# Side-chain replacements in a nanobody against a WGR domain

The target is a WGR domain-containing protein from Campylobacterales.

Target sequence: MKTTLKRTVNGKERYYVLELIGNLFNEYLVIRTYGAYTNSKPTRVISEMYPTLIKAKEAMETILHEKQKRGYAYAQQ

Starting nanobody, numbered sequentially along the chain: QVQLVETGGGLVQAGGSLRLSCAASGRTISTYGLAWFRQAPGTEREFVALIWLNGLILYADSVKGRFVISRDNDKNMAYLQMNSLKSEDTAIYYCGAGRAVDITPSGVYLVVDYWGQGTQVTVSS

A model of the two together, with the target as the first chain:
Amino acid sequence: MKTTLKRTVNGKERYYVLELIGNLFNEYLVIRTYGAYTNSKPTRVISEMYPTLIKAKEAMETILHEKQKRGYAYAQQ
Amino acid sequence: QVQLVETGGGLVQAGGSLRLSCAASGRTISTYGLAWFRQAPGTEREFVALIWLNGLILYADSVKGRFVISRDNDKNMAYLQMNSLKSEDTAIYYCGAGRAVDITPSGVYLVVDYWGQGTQVTVSS
């Protein structure tokens, strides 16, 4: 599950990517990758582990909500 | 709870190759980003390469095209294939595992949960 948000700040387009990945041990990871589209590398990559799929999805929805409040919009699904 | 042990260092002539291994124990590394750093005498530890959970791979400019990072989660291993070695690659190489990385103009900084003890690589001319 991967969602990309984008926002324009001072004429520069930025991205915020959210990914949910499960493993064979029922560990669920939310990976956040963000930066400017003008750069070849991201600014930061953060991984957070959740004990259940429900908690990981709740965390993703919270992050999506907060980013949209700050002017991010879906880029493509 | 994760212990990291680097192996594969040694003495090699310039132009040669080495493959470093990082064995993890105590817990699977499949939920961590992995990176290699190095430190020469009198310098700070510098970024070499990273491989993240989602397939992101980054290299320091000084090693790009010569080094290849990889991971094998089933074997709980990380690797650094080092080709076309130069004397400037001489350093202690450290494997790191962490949850976040900052990528700035001044450098790449892993928020490291675990470090290995390091393995010496010496490149003779």

Every structure and binding outcome here comes from computation, not from experiment.

## Ala100Tyr

Q: The nanobody's Ala100, in CDR3, rests against target Ile46. What happens when it becomes tyrosine?

A: Predicted affinity is lower, so the starting design remains the parent sequence. The mutant cannot be placed on the target with confidence. A large aromatic ring may not fit where a methyl group sits.

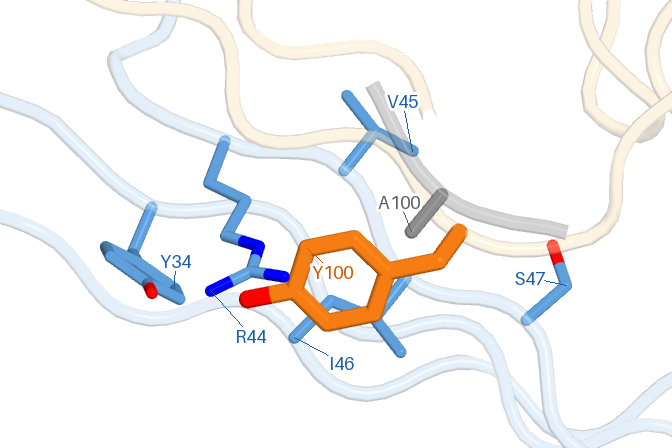
Ala100Tyr is overlaid on the parent's pose near target Arg44 to Ser47, with the old side chain gray, the new one orange and target residues blue. Each close-up shows one of several predicted models, with close polar atoms joined by dashes; a bond that most other predictions lack is treated as absent in the text.

## Leu53Phe/Leu58Asn

Q: In CDR2, Leu53 touches target Ile31 and Leu58 lies against target Lys41. How do phenylalanine and asparagine fare here?

A: The pair is predicted to be harmful and is dropped. No reliable pose emerges. Extra bulk at 53 or a shorter, polar side chain at 58 could be responsible.

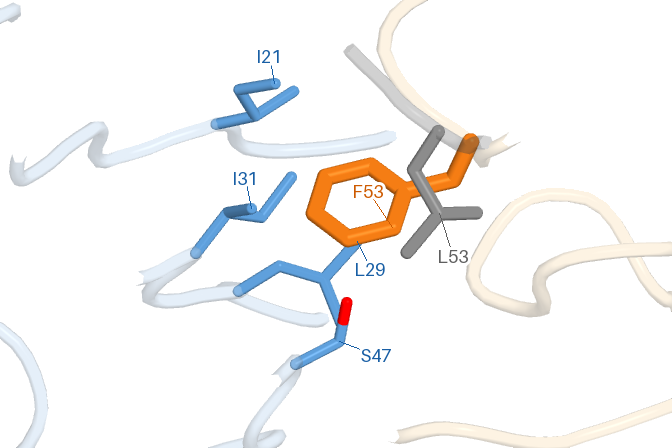
Leu53Phe is overlaid on the parent's pose beside target Ile21, Leu29, Ile31 and Ser47.

## Leu58Gln/Ala100Val

Q: Leu58 meets target Lys41, and Ala100 meets target Ile46. What follows from a polar side chain at the first and a branched one at the second?

A: These replacements are predicted to diminish binding, and the parent sequence stays. The mutant's placement is uncertain. Glutamine may suit the hydrocarbon stem of lysine less well than leucine does, but its effect is not isolated.

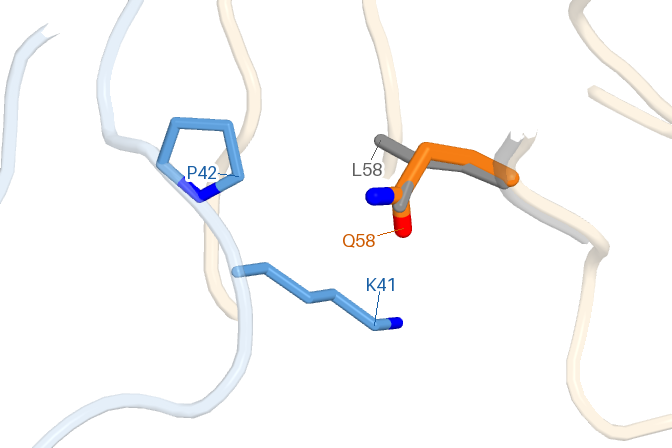
Leu58Gln is shown with target Lys41 and Pro42.

## Arg27Lys/Leu58Phe

Q: Arg27, in CDR1, has no lasting target contact, while Leu58 leans on target Lys41. What do lysine and phenylalanine do?

A: The mutant has lower predicted affinity and is set aside. Its binding geometry is unresolved. Since position 27 keeps its charge, the ring at 58 is the likelier suspect.

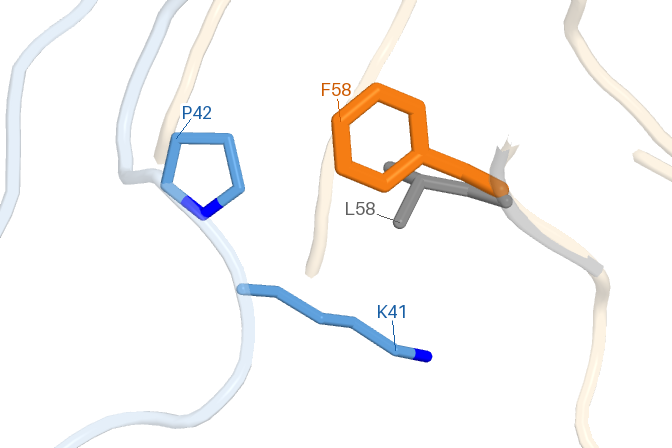
Leu58Phe is overlaid on the parent's pose next to target Lys41 and Pro42.

## Leu56Ile/Ala100His

Q: Leu56, in CDR2, only grazes target Pro42 and Val45, and Ala100 contacts target Ile46. What is the effect of isoleucine and histidine?

A: Together they are predicted to be harmful, so neither is kept. There is no trustworthy pose. Histidine, like tyrosine, may be too bulky at 100, though the change at 56 could also matter.

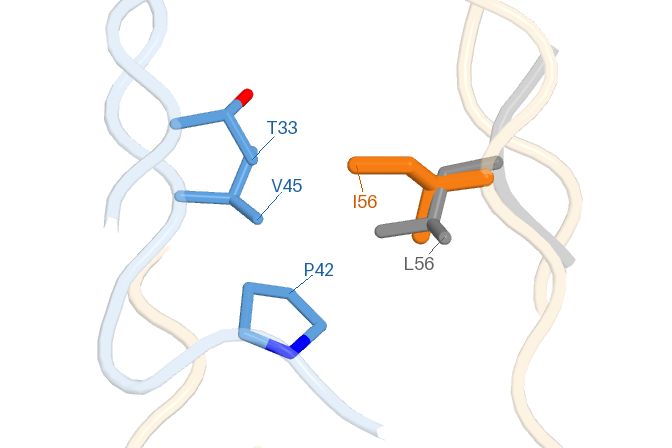
Leu56Ile is shown with target Thr33, Pro42 and Val45.

## Ala100Val/Leu110Pro

Q: Ala100 sits against target Ile46, whereas Leu110, also in CDR3, has no regular partner on the target. How do valine and proline compare?

A: The pair is predicted to be harmless, with about the same affinity, and the parent sequence is retained. Val100 still touches Ile46, and Pro110 forms no stable contact. Elsewhere, nanobody Asn54 gains a hydrogen bond to target Thr33, and Arg99 settles against target Ser47. A compact hydrophobic side chain seems to fit at 100.

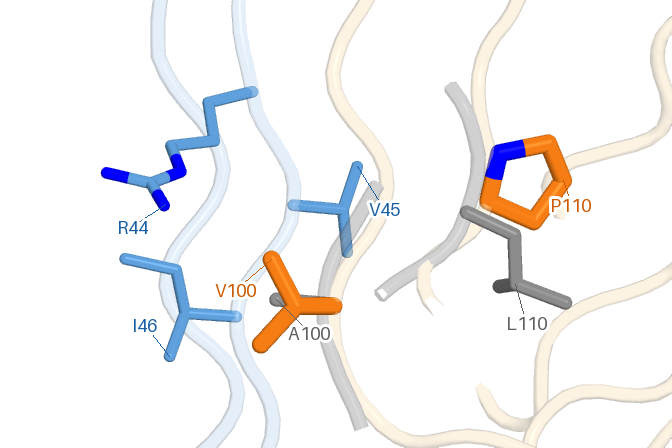
Ala100Val and Leu110Pro are shown with target Arg44, Val45 and Ile46.

## Ala100Thr/Val101Ile/Asp102Glu/Thr104Asn

Q: Along CDR3, Ala100 touches target Ile46, and Val101 both contacts target Val45 and hydrogen-bonds to it through the backbone. Asp102 forms a salt bridge with target Arg44, while Thr104 has no consistent contact. What happens when all four change?

A: Predicted affinity is lower, and the mutant is discarded. It has no dependable pose. This stretch runs along a target strand, where even similar side chains may disturb the fit.

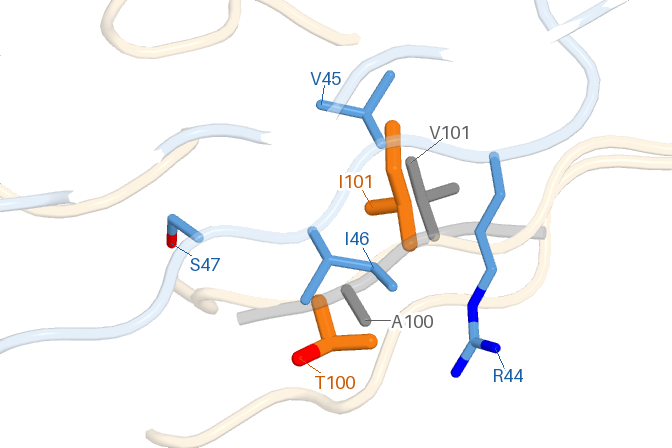
Val101Ile and Ala100Thr are shown along target Arg44 to Ser47.

## Leu56Ile/Asp102Tyr

Q: Leu56 brushes target Pro42 and Val45, and Asp102 pairs with the positive charge of target Arg44. What do isoleucine and tyrosine bring?

A: They are predicted to diminish binding sharply, leaving the parent sequence in place. The pose is uncertain, but neutral tyrosine cannot form the salt bridge, which plausibly contributes.

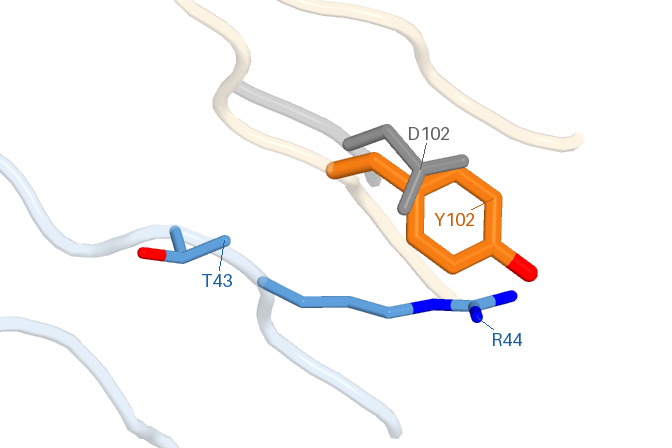
Asp102Tyr is overlaid on the parent's pose near target Thr43 and Arg44.

## Leu53Pro/Ala100Val

Q: Leu53 lies against target Ile31, and Ala100 against target Ile46. How does the nanobody respond to proline and valine?

A: Predicted affinity is higher, and this mutant becomes the parent sequence. Pro53 contacts target Leu29, while nanobody Trp52 now reaches Ile31. Val100 touches target Arg44 as well as Ile46, and Asp102 keeps its salt bridge but loses its packing against Arg44. Nanobody Ser30 gains a hydrogen bond to target Asn23.

Proline may shape CDR2 to fit the hydrophobic face of the sheet. Valine at 100 has appeared before without a gain, which points toward proline or the combination.

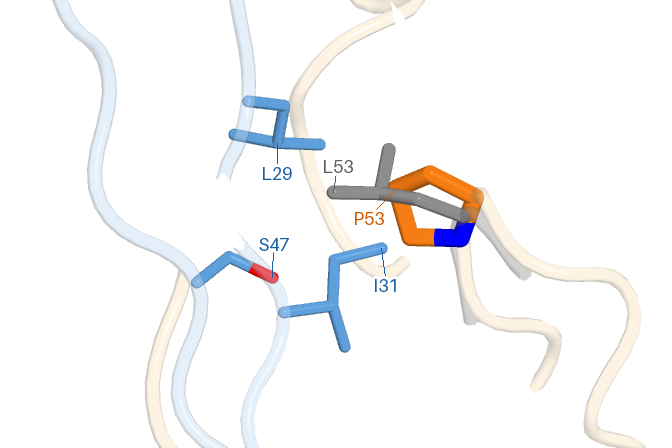
Leu53Pro is shown with target Leu29, Ile31 and Ser47.

## Arg99Val/Val101Leu

Q: In CDR3, Arg99 and Val101 rest on target Ser47 and Val45, respectively, and hydrogen-bond to them backbone to backbone. What comes of valine at 99 and leucine at 101?

A: The pair is predicted to be very harmful and is rejected. No convincing pose is found. Both side chains could retain the backbone bonds in principle, so their shapes may interfere with the strand pairing.

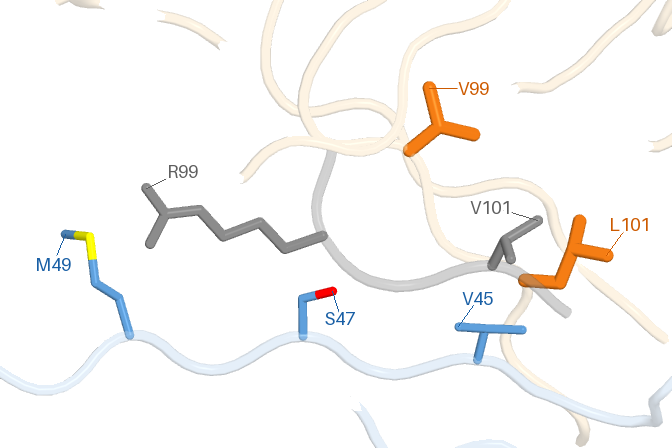
Val101Leu and Arg99Val are overlaid on the parent's pose by target Val45, Ser47 and Met49.

## Ser30Gly/Pro53Glu/Val100Ser/Val101Thr

Q: Ser30, in CDR1, hydrogen-bonds to target Asn23. Pro53 touches target Leu29, Val100 touches Arg44 and Ile46, and Val101 pairs with Val45. What happens with glycine and three polar replacements?

A: Predicted affinity is much lower, so the parent sequence stands. The mutant's position is unclear. Losing the serine hydroxyl while putting polar groups against hydrophobic target residues probably weakens several parts of the interface.

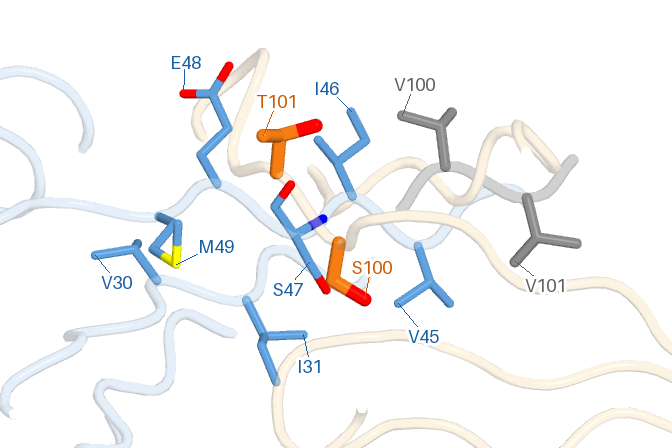
Val101Thr and Val100Ser are shown with target Val30, Ile31 and Val45 to Met49.

## Arg27His

Q: In the current parent sequence, nanobody Arg27 forms a salt bridge with target Glu27. What does histidine do there?

A: Predicted affinity is essentially unchanged, and the replacement is not adopted. His27 makes only a glancing contact with Glu27. The salt bridge apparently adds little, perhaps because water competes for these charges.

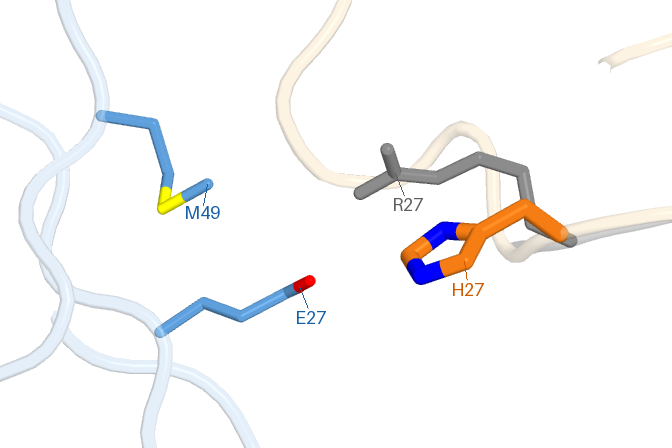
Arg27His is shown with target Glu27 and Met49.

## Pro53Leu/Asp102Glu

Q: Pro53 contacts target Leu29, and Asp102 bridges to target Arg44. What follows from restoring leucine and lengthening the acid?

A: This is predicted to diminish binding greatly, and neither replacement is kept. No pose is reliable. Leucine may undo a useful loop shape, and glutamate may hold its charge in a less suitable place.

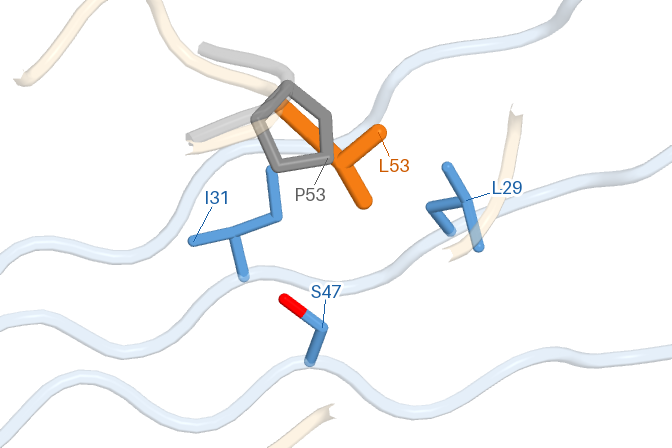
Pro53Leu is shown with target Leu29, Ile31 and Ser47.

## Arg27His/Thr31Val/Arg99Asn/Tyr109His

Q: Nanobody Arg27 pairs with target Glu27, and Thr31, also in CDR1, touches target Glu27, Leu29 and Met49. Arg99 lies along target Ser47, while Tyr109, in CDR3, has no persistent contact. How do these four replacements fare?

A: The set is predicted to boost binding and forms the new parent sequence. His27 hydrogen-bonds to Glu27, and Val31 touches Glu27 and Leu29 but not Met49. Asn99 preserves the backbone bond and packing with Ser47, and His109 has no steady partner.

Valine resembles threonine without the hydroxyl, so it may suit Leu29 better. Arg27His alone is neutral, which suggests that the other replacements matter, but their shares are unknown.

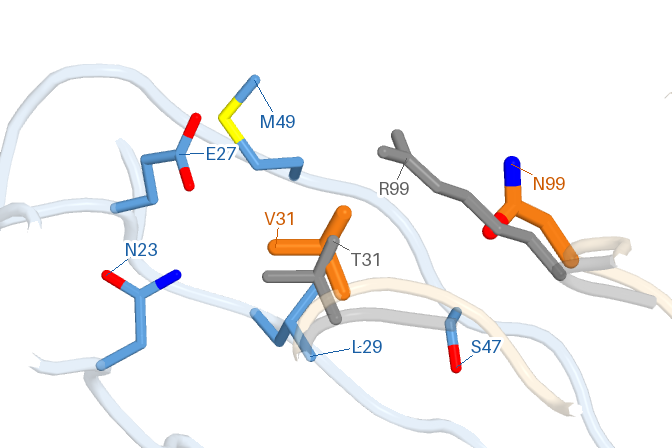
Thr31Val and Arg99Asn are shown with target Asn23, Glu27, Leu29, Ser47 and Met49.

## Val31Ile/Leu58Gln/Tyr59Lys/Ile103Val

Q: Val31 meets target Glu27 and Leu29, while Leu58 and, faintly, Tyr59 meet target Lys41. Ile103, in CDR3, covers target Lys41, Pro42 and Thr43 and shares a backbone hydrogen bond with Thr43. What is the effect of changing all four?

A: The mutant's predicted affinity is far lower, and it is dropped. Its pose is unresolved. Three replacements surround Lys41, where less hydrophobic cover and an added positive charge could both be costly.

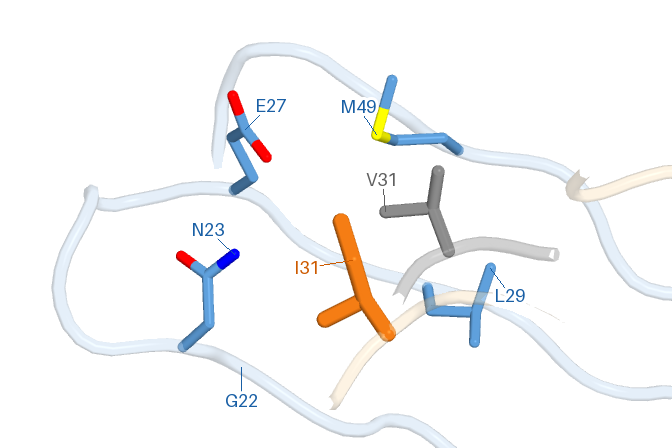
Val31Ile is shown with target Gly22, Asn23, Glu27, Leu29 and Met49.

## His27Arg/Val31Thr/Trp52Phe/Val100Glu

Q: His27 bonds to target Glu27, and Val31 touches Glu27 and Leu29. Trp52, in CDR2, lies on target Ile31 and Val45 and hydrogen-bonds to Ser47, while Val100 contacts target Arg44 and Ile46. What do two reversions, a smaller ring and an acid produce?

A: They are predicted to be very harmful, so the parent sequence holds. Arg27 regains its salt bridge, and Thr31 reaches target Met49 again. Phe52 touches the same residues as tryptophan but cannot make the hydrogen bond. Glu100 forms a salt bridge with Arg44 and leaves Ile46.

Elsewhere, nanobody Leu56 gains contact with Val45 and Asp102 packs against Arg44, but Val101 loses its packing on Val45. The added charge pairs seem a poor trade for what is lost.

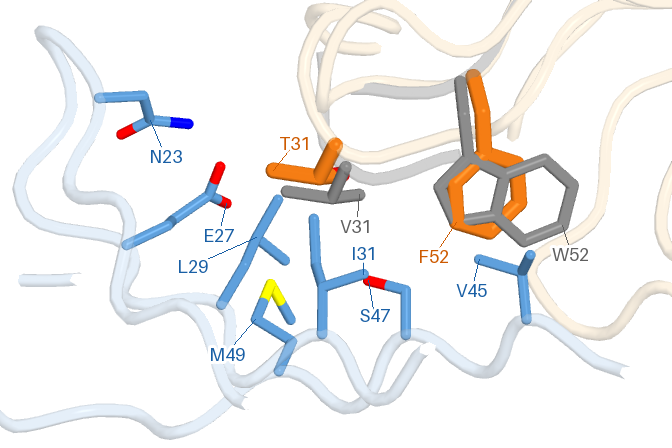
Val31Thr and Trp52Phe are shown with target Asn23, Glu27, Leu29, Ile31, Val45, Ser47 and Met49.

## Val100Thr/Ile103Val

Q: Val100 touches target Arg44 and Ile46, and Ile103 spans target Lys41 to Thr43. What happens with a hydroxyl at 100 and one less carbon at 103?

A: The changes are predicted to diminish binding and are not carried forward. Thr100 keeps Arg44 but loses Ile46. Val103 retains Lys41, Pro42 and the backbone bond, yet no longer packs against Thr43. Thinner hydrophobic contact along the strand is a likely cause.

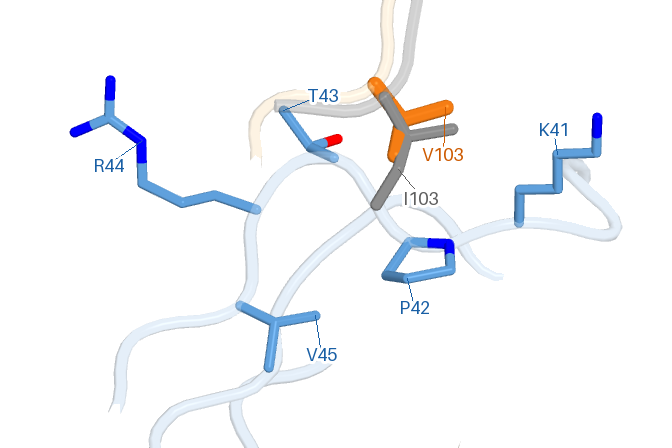
Ile103Val is shown along target Lys41 to Val45.

## Leu110Pro

Q: Leu110 has no lasting contact with the target. What does proline do here by itself?

A: It is predicted to be helpful, and the mutant becomes the parent sequence. Pro110 has no steady target contact either, so contacts do not explain the gain. Proline might stiffen CDR3 in a useful shape. Any such benefit may depend on context, since the earlier pairing with Ala100Val gives no improvement.

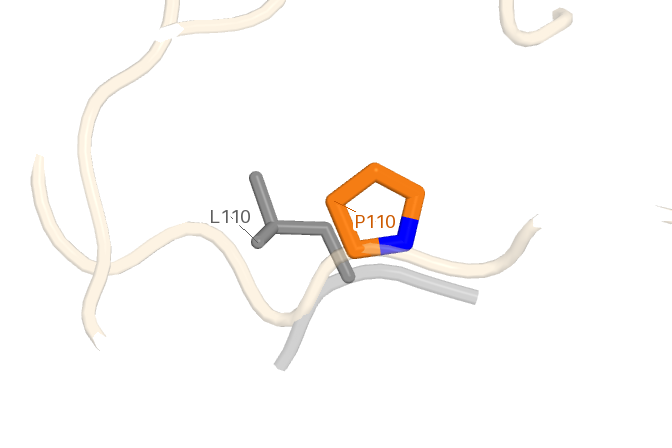
Leu110Pro is shown with no target residue close enough to draw.

## Val101Leu/Ile103Leu

Q: Val101 lies against target Val45 and Ile103 against target Lys41 to Thr43, each with a backbone hydrogen bond. How does leucine perform at both positions?

A: Predicted affinity is much lower, and the parent sequence is kept. The backbone bonds survive and Leu101 still touches Val45, but Leu103 loses its packing on Thr43, and nanobody Val100 loses target Ile46. Valine and isoleucine branch next to the backbone and favor extended strands, so they may hold this segment in shape better than leucine.

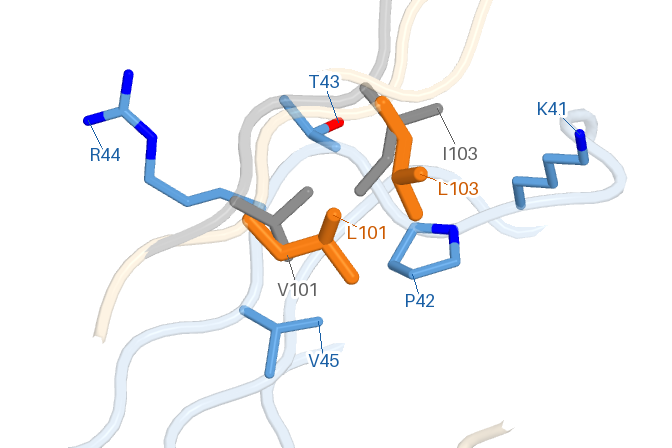
Ile103Leu and Val101Leu are shown along target Lys41 to Val45.

## The resulting design

The best design overall carries Arg27His/Thr31Val/Leu53Pro/Arg99Asn/Ala100Val/Tyr109His/Leu110Pro. Its predicted affinity is much higher than that of the starting nanobody, though confidence in the modelled interface is only moderate.

Final sequence: QVQLVETGGGLVQAGGSLRLSCAASGHTISVYGLAWFRQAPGTEREFVALIWPNGLILYADSVKGRFVISRDNDKNMAYLQMNSLKSEDTAIYYCGAGNVVDITPSGVHPVVDYWGQGTQVTVSS

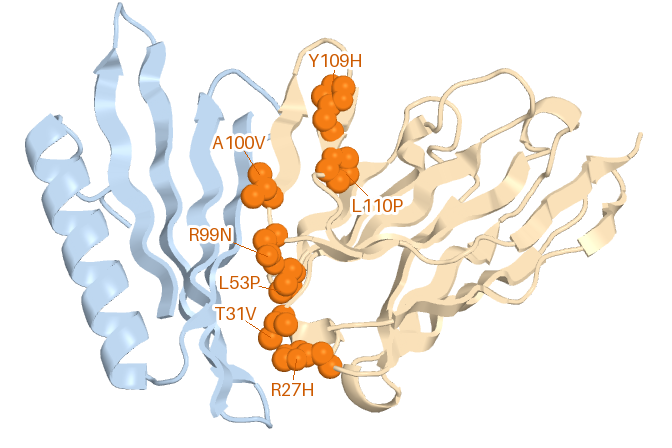
The final complex is shown with the target pale blue, the nanobody pale orange and side chains that differ from the start as orange spheres.

## What this target wants from a binder

The predictions favor a CDR3 that runs alongside a target strand, with nanobody positions 99, 101 and 103 making backbone hydrogen bonds to target Ser47, Val45 and Thr43. Asparagine serves at 99, valine at 100 and 101, and isoleucine at 103. Contact between position 100 and target Ile46 is missing in every less favorable mutant with a clear pose. Asp102 supplies a short acid for target Arg44, and proline is favored at 110, away from the target.

In CDR2, the favored pattern is Trp52 against target Val45 and Ser47, Pro53 on Leu29, Asn54 hydrogen-bonded to Glu19, and Leu58 on Lys41. In CDR1, compact Val31 covers target Glu27, Leu29 and Met49, and Thr28 touches Phe25. His27 and Ser30 provide hydrogen bonds to target Glu27 and Asn23.

The predictions disfavor rings or polar side chains at 100, leucine at 101, and the tested departures from Leu58, Asp102 and Ile103. Most of these come from combined replacements, so each is a caution more than a rule. Overall, close hydrophobic fit along the paired strand appears to count for more than extra salt bridges.